Changing a minibinder against RNA 2',3'-cyclic phosphodiesterase

The target is RNA 2',3'-cyclic phosphodiesterase from Mycoplasmatota.

Target sequence: MRIFIGIPFSEDIRKSLIDVQSSIQLISGKSKNTDEENLHLTLLFIGELDFNQVEELHCSLSALLNNVSYIKTKLTRINYFEKGNKKIVWVGIDDEKLIMQKLATNIKHAVEKLNIEVDQRPFKAHITLSREVDKLDIARLSQIEIPDKDLCIKQVIIYQSTRINGKLTYLPLYTYPLR

Starting binder: MSLRERLRRRANRRRRARLAELEDEEFVMLMLRALGDDADEAGAAQRDSAFADRLDEAYEELMRR

Modelled complex:
């Protein structure tokens, strides 16, 4: 099972992100938008785990996340990276107080205590909006308005990343409500 | 075109080929690591040679077991 730990968004935030994706499409050619149901923030990418490892992870995260408070933040700005001949477009999330970074680090340490190798990449809060973006008008990208509204993080999820009939699907295996 | 320019272009092609094989989220996380705190113009930063060095270092750390 290909596993990552992430955060879903409210319907209101997802609708705002869909509107941003539409604005990106108006200034680009072909692209692959992140499906609404797949919009997320990754806290930790883990990789391939077997069933027993996922169950151990579930037990550890249940204990770790039992008394973690809601996190209130906001979207920042749209950016992109070039990957091959195409672009990946993403939006940042404010973490100046390092609250999400500390949460991601605590989760990483819990996973390492299970003798699971974890990616040593530093956490940087972002949302991937579109992949394989062609002919992106960079000058106009900075003009797309990002909604100035609260992004409230209320739960953490263990996801399985899989393909169902060729479609990338993120299956929630375990959910941990924050408080 | 000088020998230095040819070697630089060859290194850039090898880097791009390795990066293209990463999953998109792995790629984004690697790029954000190499970018560090200078996130204002991430796409433009990718073309900087100093960024290329940081990216190669981040890639080698990713491939460590």
């Amino acid at each position: 099972m290909r596993i990552f730990i992430g955060i879903p968004f409210s319907e209101d935030i997802r609708k705002s992100l869909i509107d941003v994706q539409s604005s990106i499409q108006l200034i680009s050619g072909k692209s692959k938008n992140t499906d609404e149901e797949n919009l997320h923030l990754t806290l930790l990418f883990i990789g391939e785990l077997d069933f027993n490892q996922v169950e151990e992870l579930h037990c550890s995260l249940s204990a770790l996340l039992n008394n973690v408070s809601y996190i209130k933040t906001k979207l920042t700005r749209i950016n992109y990276f070039e990957k091959g001949n195409k672009k990946i477009v993403w939006v940042g999330i404010d973490d100046e107080k390092l609250i999400m970074q500390k949460l991601a680090t605590n989760i990483k340490h819990a996973v390492e205590k299970l003798n699971i190798e974890v990616d040593q990449r530093p956490f940087k809060a972002h949302i991937t909006l579109s992949r394989e973006v062609d002919k992106l008008d960079i000058a106009r990208l900075s003009q797309i308005e990002i909604p100035d509204k609260d992004l409230c993080i209320k739960q953490v999820i263990i996801y399985q990343s899989t393909r169902i009939n060729g479609k990338l699907t993120y299956l929630p295996l375990y959910t941990y409500p924050l408080r | 075109m000088s020998l230095r320019e040819r070697l630089r272009r060859r290194a850039n092609r090898r880097r791009r080929a390795r990066l293209a094989e990463l999953e998109d989220e792995e790629f984004v996380m690697l790029m954000l690591r190499a970018l560090g705190d200078d996130a204002d113009e991430a796409g433009a930063a990718q073309r900087d040679s100093a960024f290329a060095d940081r990216l190669d270092e981040a890639y080698e750390e990713l491939m460590r077991r």

All structures and binding effects here are computed by a model, not measured.

Step 1. Applied to this binder, Glu26→Trp is predicted to be neutral for binding. In the binder's second helix, Glu26 rests against the target's Phe45, while the tryptophan lies against the target's Arg121. An aromatic ring can pair well with arginine, but the binder also sits differently in this model, so the new contact may owe something to that shift. The starting design remains the best design so far.

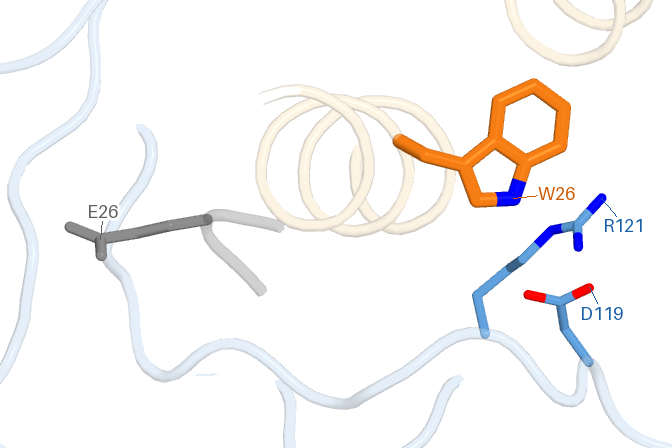
Glu26→Trp near the target's Asp119 and Arg121, with the old binder laid onto the new pose; in the close-ups the old side chain is gray, the new one orange and target residues blue. Each close-up shows one of several predicted models, with close polar atoms joined by dashes; the discussion ignores those that don't recur across predictions.

Step 2. When Leu22→Ile is modeled, the complex is essentially unaffected. This binder loop residue makes a backbone hydrogen bond to the target's Lys83, and isoleucine makes the same one. Swapping one hydrophobic side chain for its isomer seems to matter little when the contact runs through the main chain. Leu22 stays.

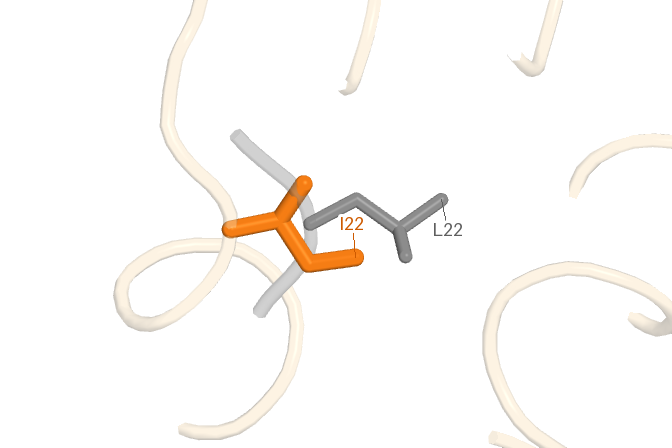
Leu22→Ile, with no target residue close enough to be drawn.

Step 3. The Glu25→Arg + Glu26→Tyr + Asp37→Lys variant is predicted to bind far worse, and the model cannot place it reliably. Binder Asp37 has no stable contact to lose, and Glu26 touches the target's Phe45. Glu25, however, hydrogen-bonds to the target's His126 and Thr128 and forms a salt bridge with its Arg131. Putting a positive charge there is a plausible cause, though three simultaneous changes cannot be told apart. None is kept.

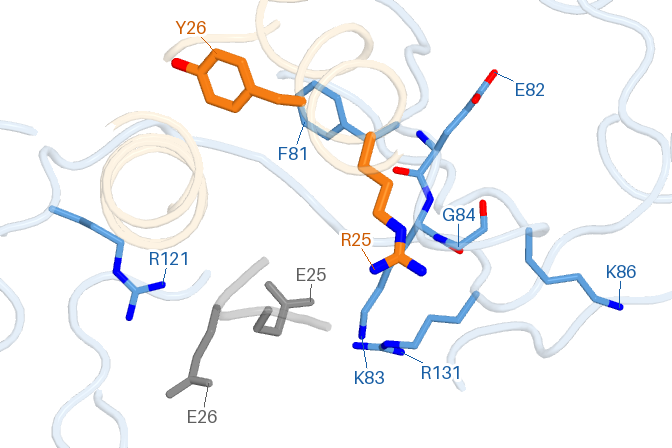
Glu25→Arg and Glu26→Tyr, laid onto the earlier design's pose, with target residues including Phe81, Lys83, Arg121 and Arg131.

Step 4. Arg65→His leaves predicted binding level with the best design so far. The binder's last residue has no consistent partner as arginine, and as histidine it only grazes the target's Glu117, Val118 and Asp119. Little seems to be gained or lost, and the arginine stays.

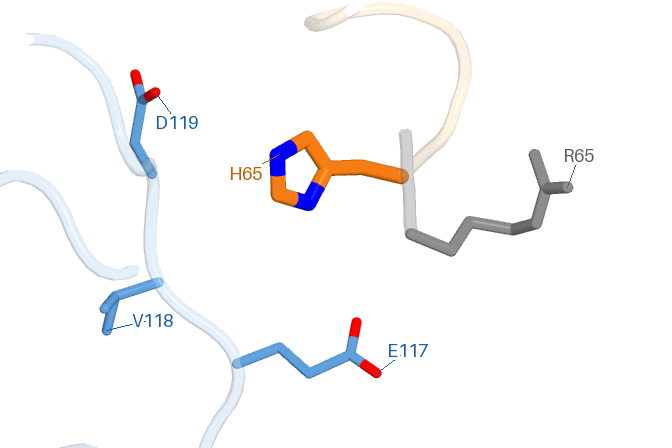
Arg65→His beside the target's Glu117, Val118 and Asp119.

Step 5. On its own, Glu25→Leu is predicted to be severely detrimental to binding, leaving no dependable pose. Leucine is close to glutamate in size, but its side chain can neither hydrogen-bond to the target's His126 and Thr128 nor pair with its Arg131. Because only one residue changes, this is good evidence that the binder relies on Glu25, probably for its carboxylate. The glutamate stays.

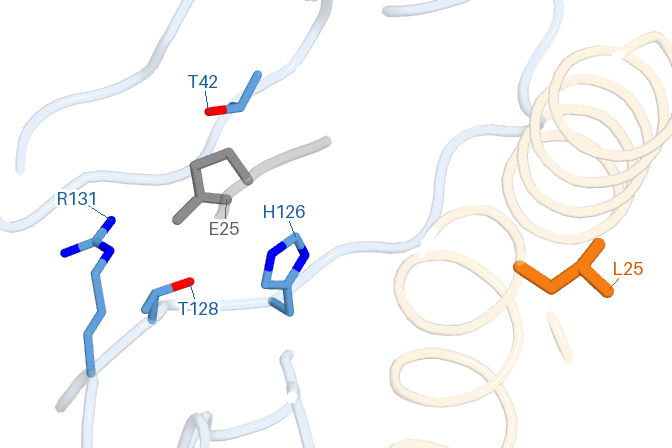
Glu25→Leu, laid onto the earlier design's pose, among the target's Thr42, His126, Thr128 and Arg131.

Step 6. Modeling Glu25→His + Met29→Gln + Gln46→Leu destabilizes the complex, and the binder's placement is again uncertain. Histidine is polar but lacks the negative charge that suits the target's Arg131. The binder also gives up Met29, which lies against the target's Arg121, and Gln46 in its third helix, which touches the target's Phe81 and Glu82 and hydrogen-bonds to the Glu82 backbone. Any of these losses could contribute, and all three changes are dropped.

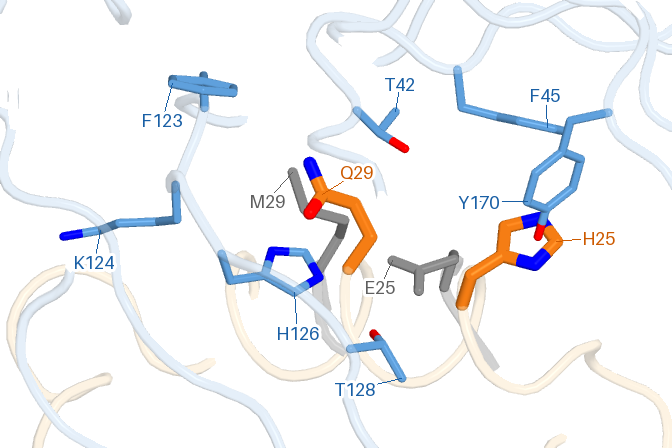
Glu25→His and Met29→Gln, with target residues including Thr42, Phe45, His126 and Thr128.

Step 7. The Glu23→Asp + Ala39→His + Ala52→Leu variant is predicted to bind better. In the loop before the binder's second helix, Glu23 only brushes the target's Arg2 and Lys83, whereas the shorter aspartate forms a salt bridge with Arg2. In the next loop, position 39 keeps its backbone hydrogen bond to the target's Asn79 and adds one to its Arg77, although binder Asp40 loses a salt bridge with that arginine. Position 52, in the fourth helix, makes no lasting target contact either way. The new polar contacts may explain the gain, but no single change can be credited. All three carry forward in the new best design so far.

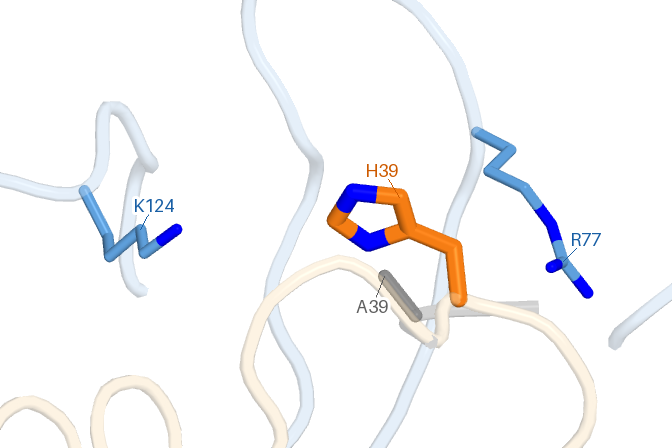
Ala39→His with the target's Arg77 and Lys124.

Step 8. With Leu32→Asp on the binder, predicted binding falls far below the best design so far, and no convincing pose emerges. Leu32 reaches from the second helix into a patch formed by the target's Phe81, Trp90, Lys124 and His126. Aspartate offers much less nonpolar surface, and burying its charge among those rings is likely to be costly, even with a lysine nearby. The leucine is retained.

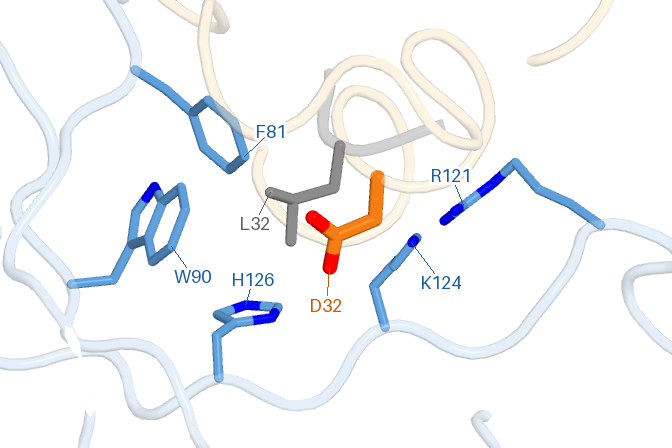
Leu32→Asp among the target's Phe81, Trp90, Arg121, Lys124 and His126.

Step 9. Leu22→Arg is predicted to be detrimental to binding. The backbone hydrogen bond to the target's Lys83 survives, and binder Asp40 even regains its salt bridge with the target's Arg77, so the contacts do not explain the decline. A positive charge near Lys83 may be unwelcome where the uncharged isoleucine is tolerated, but that is a guess. The change is discarded.

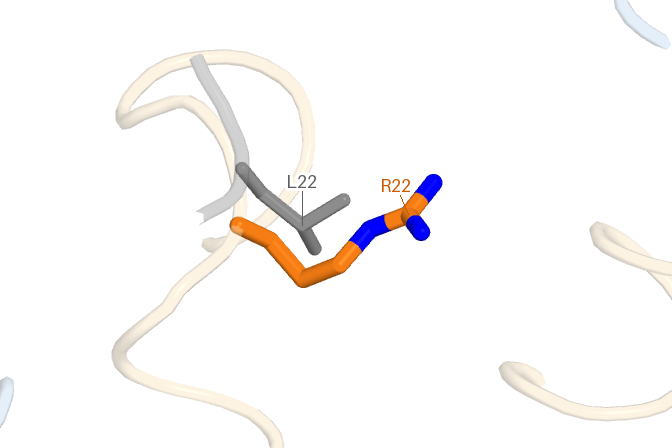
Leu22→Arg, with no target residue near enough to appear.

Step 10. When Glu41→Asp is modeled, the complex is stabilized. In the loop leading into the binder's third helix, the glutamate has no steady partner. The aspartate both hydrogen-bonds to the target's Tyr80 and nestles against it, and the salt bridge from binder Asp40 to the target's Arg77 returns. With the charge unchanged, the likely advantage is geometric: a shorter, less flexible side chain holds its carboxylate where Tyr80 can use it. This becomes the best design so far.

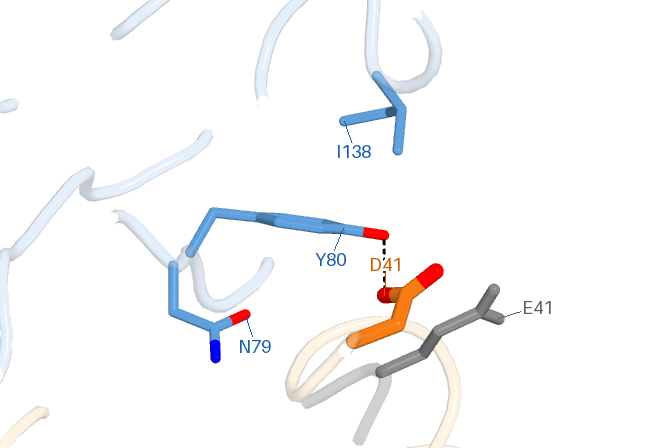
Glu41→Asp beside the target's Asn79, Tyr80 and Ile138.

Step 11. The Asp23→Tyr variant is predicted to bind far worse, with no trustworthy placement on the target. In the best design so far, binder Asp23 only skims the target's Arg2 and Lys83, so its direct contacts hardly account for such a drop. Both glutamate and aspartate are workable here, which suggests that a negative charge near those basic residues helps, or that the loop cannot fit a bulky ring. Asp23 stays.

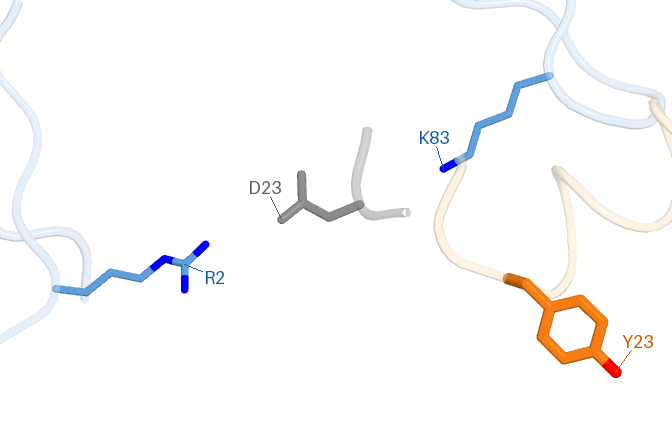
Asp23→Tyr, laid onto the earlier design's pose, near the target's Arg2 and Lys83.

Step 12. Leu32→Trp sends predicted binding sharply down. The tryptophan touches the same target residues as leucine: Phe81, Trp90, Lys124 and His126. Elsewhere, binder Gln46 gains a hydrogen bond to the target's Tyr80 backbone, and binder Asp24 is no longer close to the like-charged target Glu132. But binder Val28 loses contact with His126, and Asp40 loses its salt bridge to the target's Arg77. The large ring probably nudges the helix out of its fit. Together with step 8, this suggests that the site needs both nonpolar character and the right size. Leu32 stays.

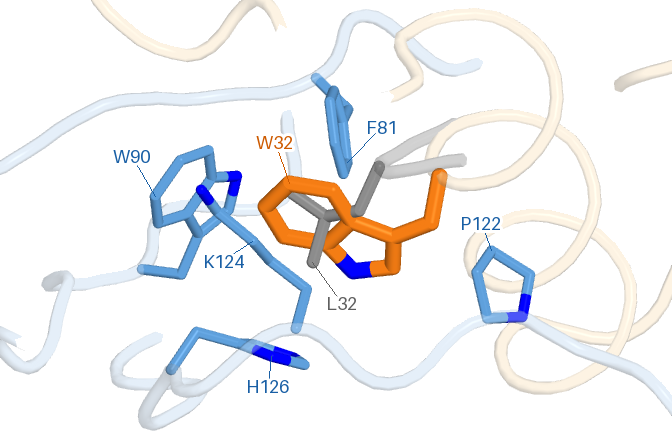
Leu32→Trp among the target's Phe81, Trp90, Pro122, Lys124 and His126.

Step 13. Glu26→Lys is predicted to be neutral for binding. Binder Glu26 now makes a backbone hydrogen bond to the target's Arg121, and the lysine lies against that arginine instead, while binder Arg65 loses touch with the target's Gln120. Since both tryptophan and a reversed charge are tolerated, position 26 appears much less demanding than position 25. The change is not carried forward.

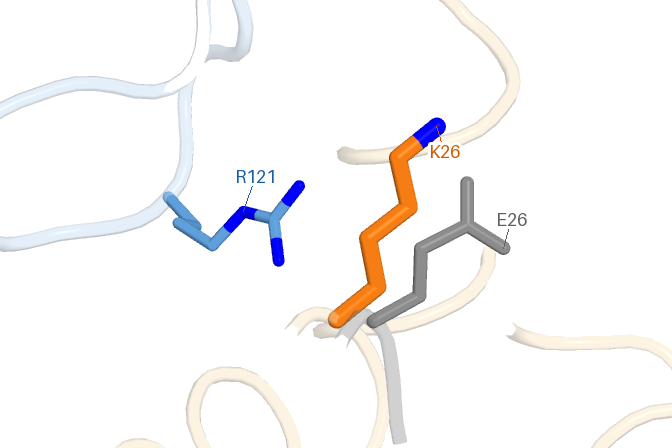
Glu26→Lys next to the target's Arg121.

Step 14. Modeling Asp40→Pro stabilizes the complex. The binder surrenders its salt bridge with the target's Arg77, and the proline makes only glancing contact with Arg77 and Asn79. That bridge comes and goes in earlier steps, so it may be worth little. Proline restricts the backbone and may hold this loop in a shape that suits the target's strand. Farther off, binder Glu25 recovers a hydrogen bond to the target's His126 that had lapsed along the way. The proline joins the best design so far.

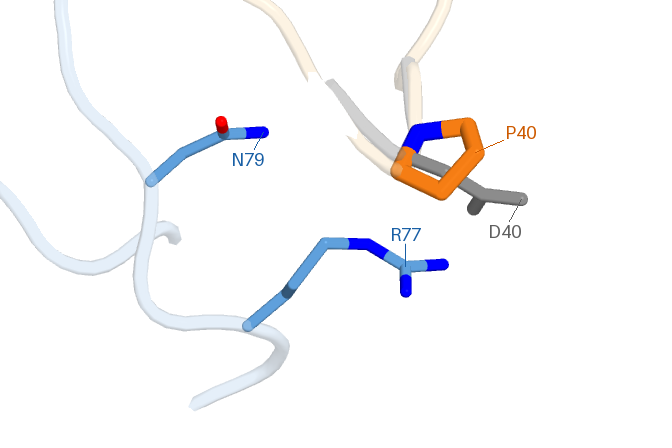
Asp40→Pro beside the target's Arg77 and Asn79.

Step 15. The Phe27→Arg variant is predicted to bind worse. From the binder's second helix, Phe27 spreads across the target's Phe81, Glu82, Lys83 and Ile88. Arginine keeps only the Lys83 contact and brings two positive charges together. The binder also loses the backbone hydrogen bond from Leu22 to Lys83 and the salt bridge from Arg47 to Glu82. Lost packing and repulsion probably both contribute, and Phe27 is kept.

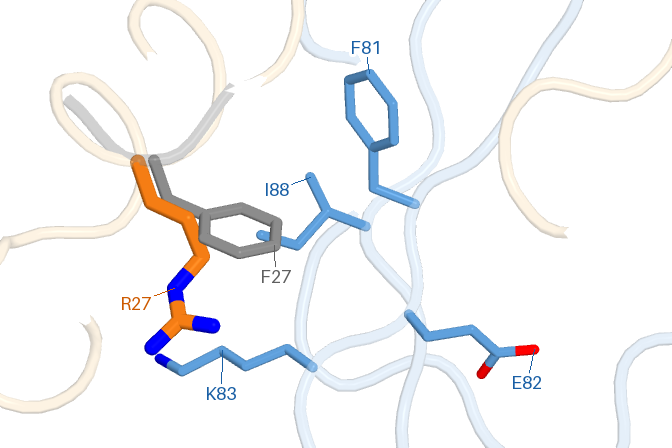
Phe27→Arg with the target's Phe81, Glu82, Lys83 and Ile88.

Step 16. With Asp38→Leu, predicted binding drops far below the best design so far. Binder Asp38, in the same loop as Pro40, forms a salt bridge with the target's Arg77, whereas leucine merely grazes the target's Thr76. More distant salt bridges vanish too, from binder Asp23 to target Arg2 and from binder Asp24 to target Arg131. With Asp40 already gone, Asp38 may be the anchor that keeps this loop, and the wider interface, in register. The change is rejected.

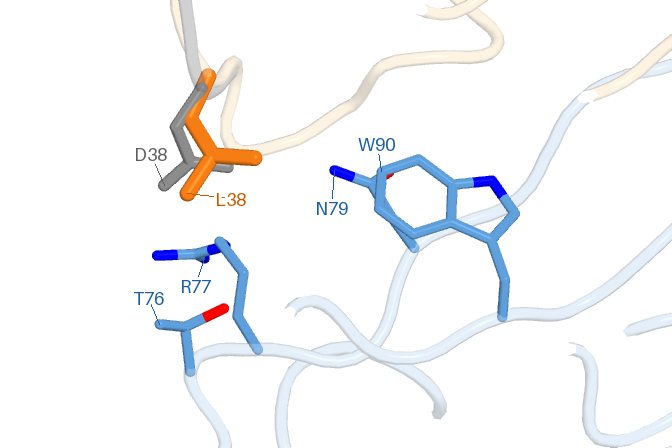
Asp38→Leu near the target's Thr76, Arg77, Asn79 and Trp90.

The best design overall is the one from step 14, carrying Glu23→Asp + Ala39→His + Asp40→Pro + Glu41→Asp + Ala52→Leu. It is predicted to bind far better than the starting binder, and its interface is modeled with confidence.

Final binder: MSLRERLRRRANRRRRARLAELDDEEFVMLMLRALGDDHPDAGAAQRDSAFLDRLDEAYEELMRR

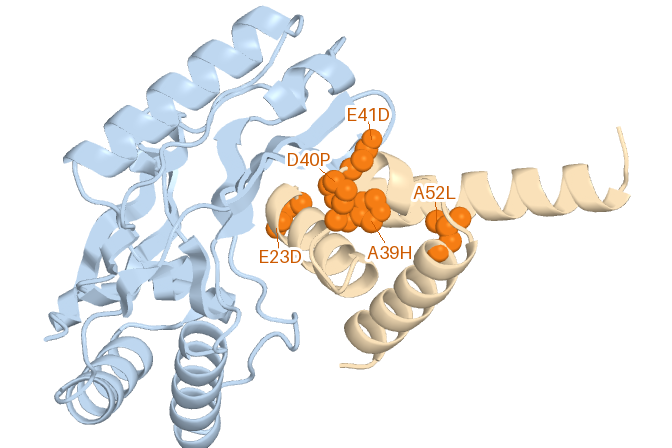
The final complex, with the target pale blue, the binder pale orange and the side chains that differ from the start shown as orange spheres.

For this target, the predictions favor a well-fitted nonpolar face on the binder's second helix. Phe27 and Leu32, supported by Val28, Met31 and Leu35, cover the target's Phe81, Ile88, Trp90 and His126. Position 27 does better with an aromatic ring than with arginine, and position 32 prefers leucine to either a charge or a much larger ring.

Around that face, they favor acidic binder residues opposite the target's basic ones: Asp23 near Arg2, Asp24 with Lys83 and Arg131, Glu25 with Arg131 and its polar neighbors His126 and Thr128, and Asp38 with Arg77. In the loop along the target's Asn79 and Tyr80, they favor proline at binder position 40 and the shorter acid at 41. Binder positions 26 and 65 tolerate the changes tried. The things to avoid are replacing the acids at 23, 25 or 38 with hydrophobic side chains, placing arginine at 22 or 27, and overfilling the site around Leu32.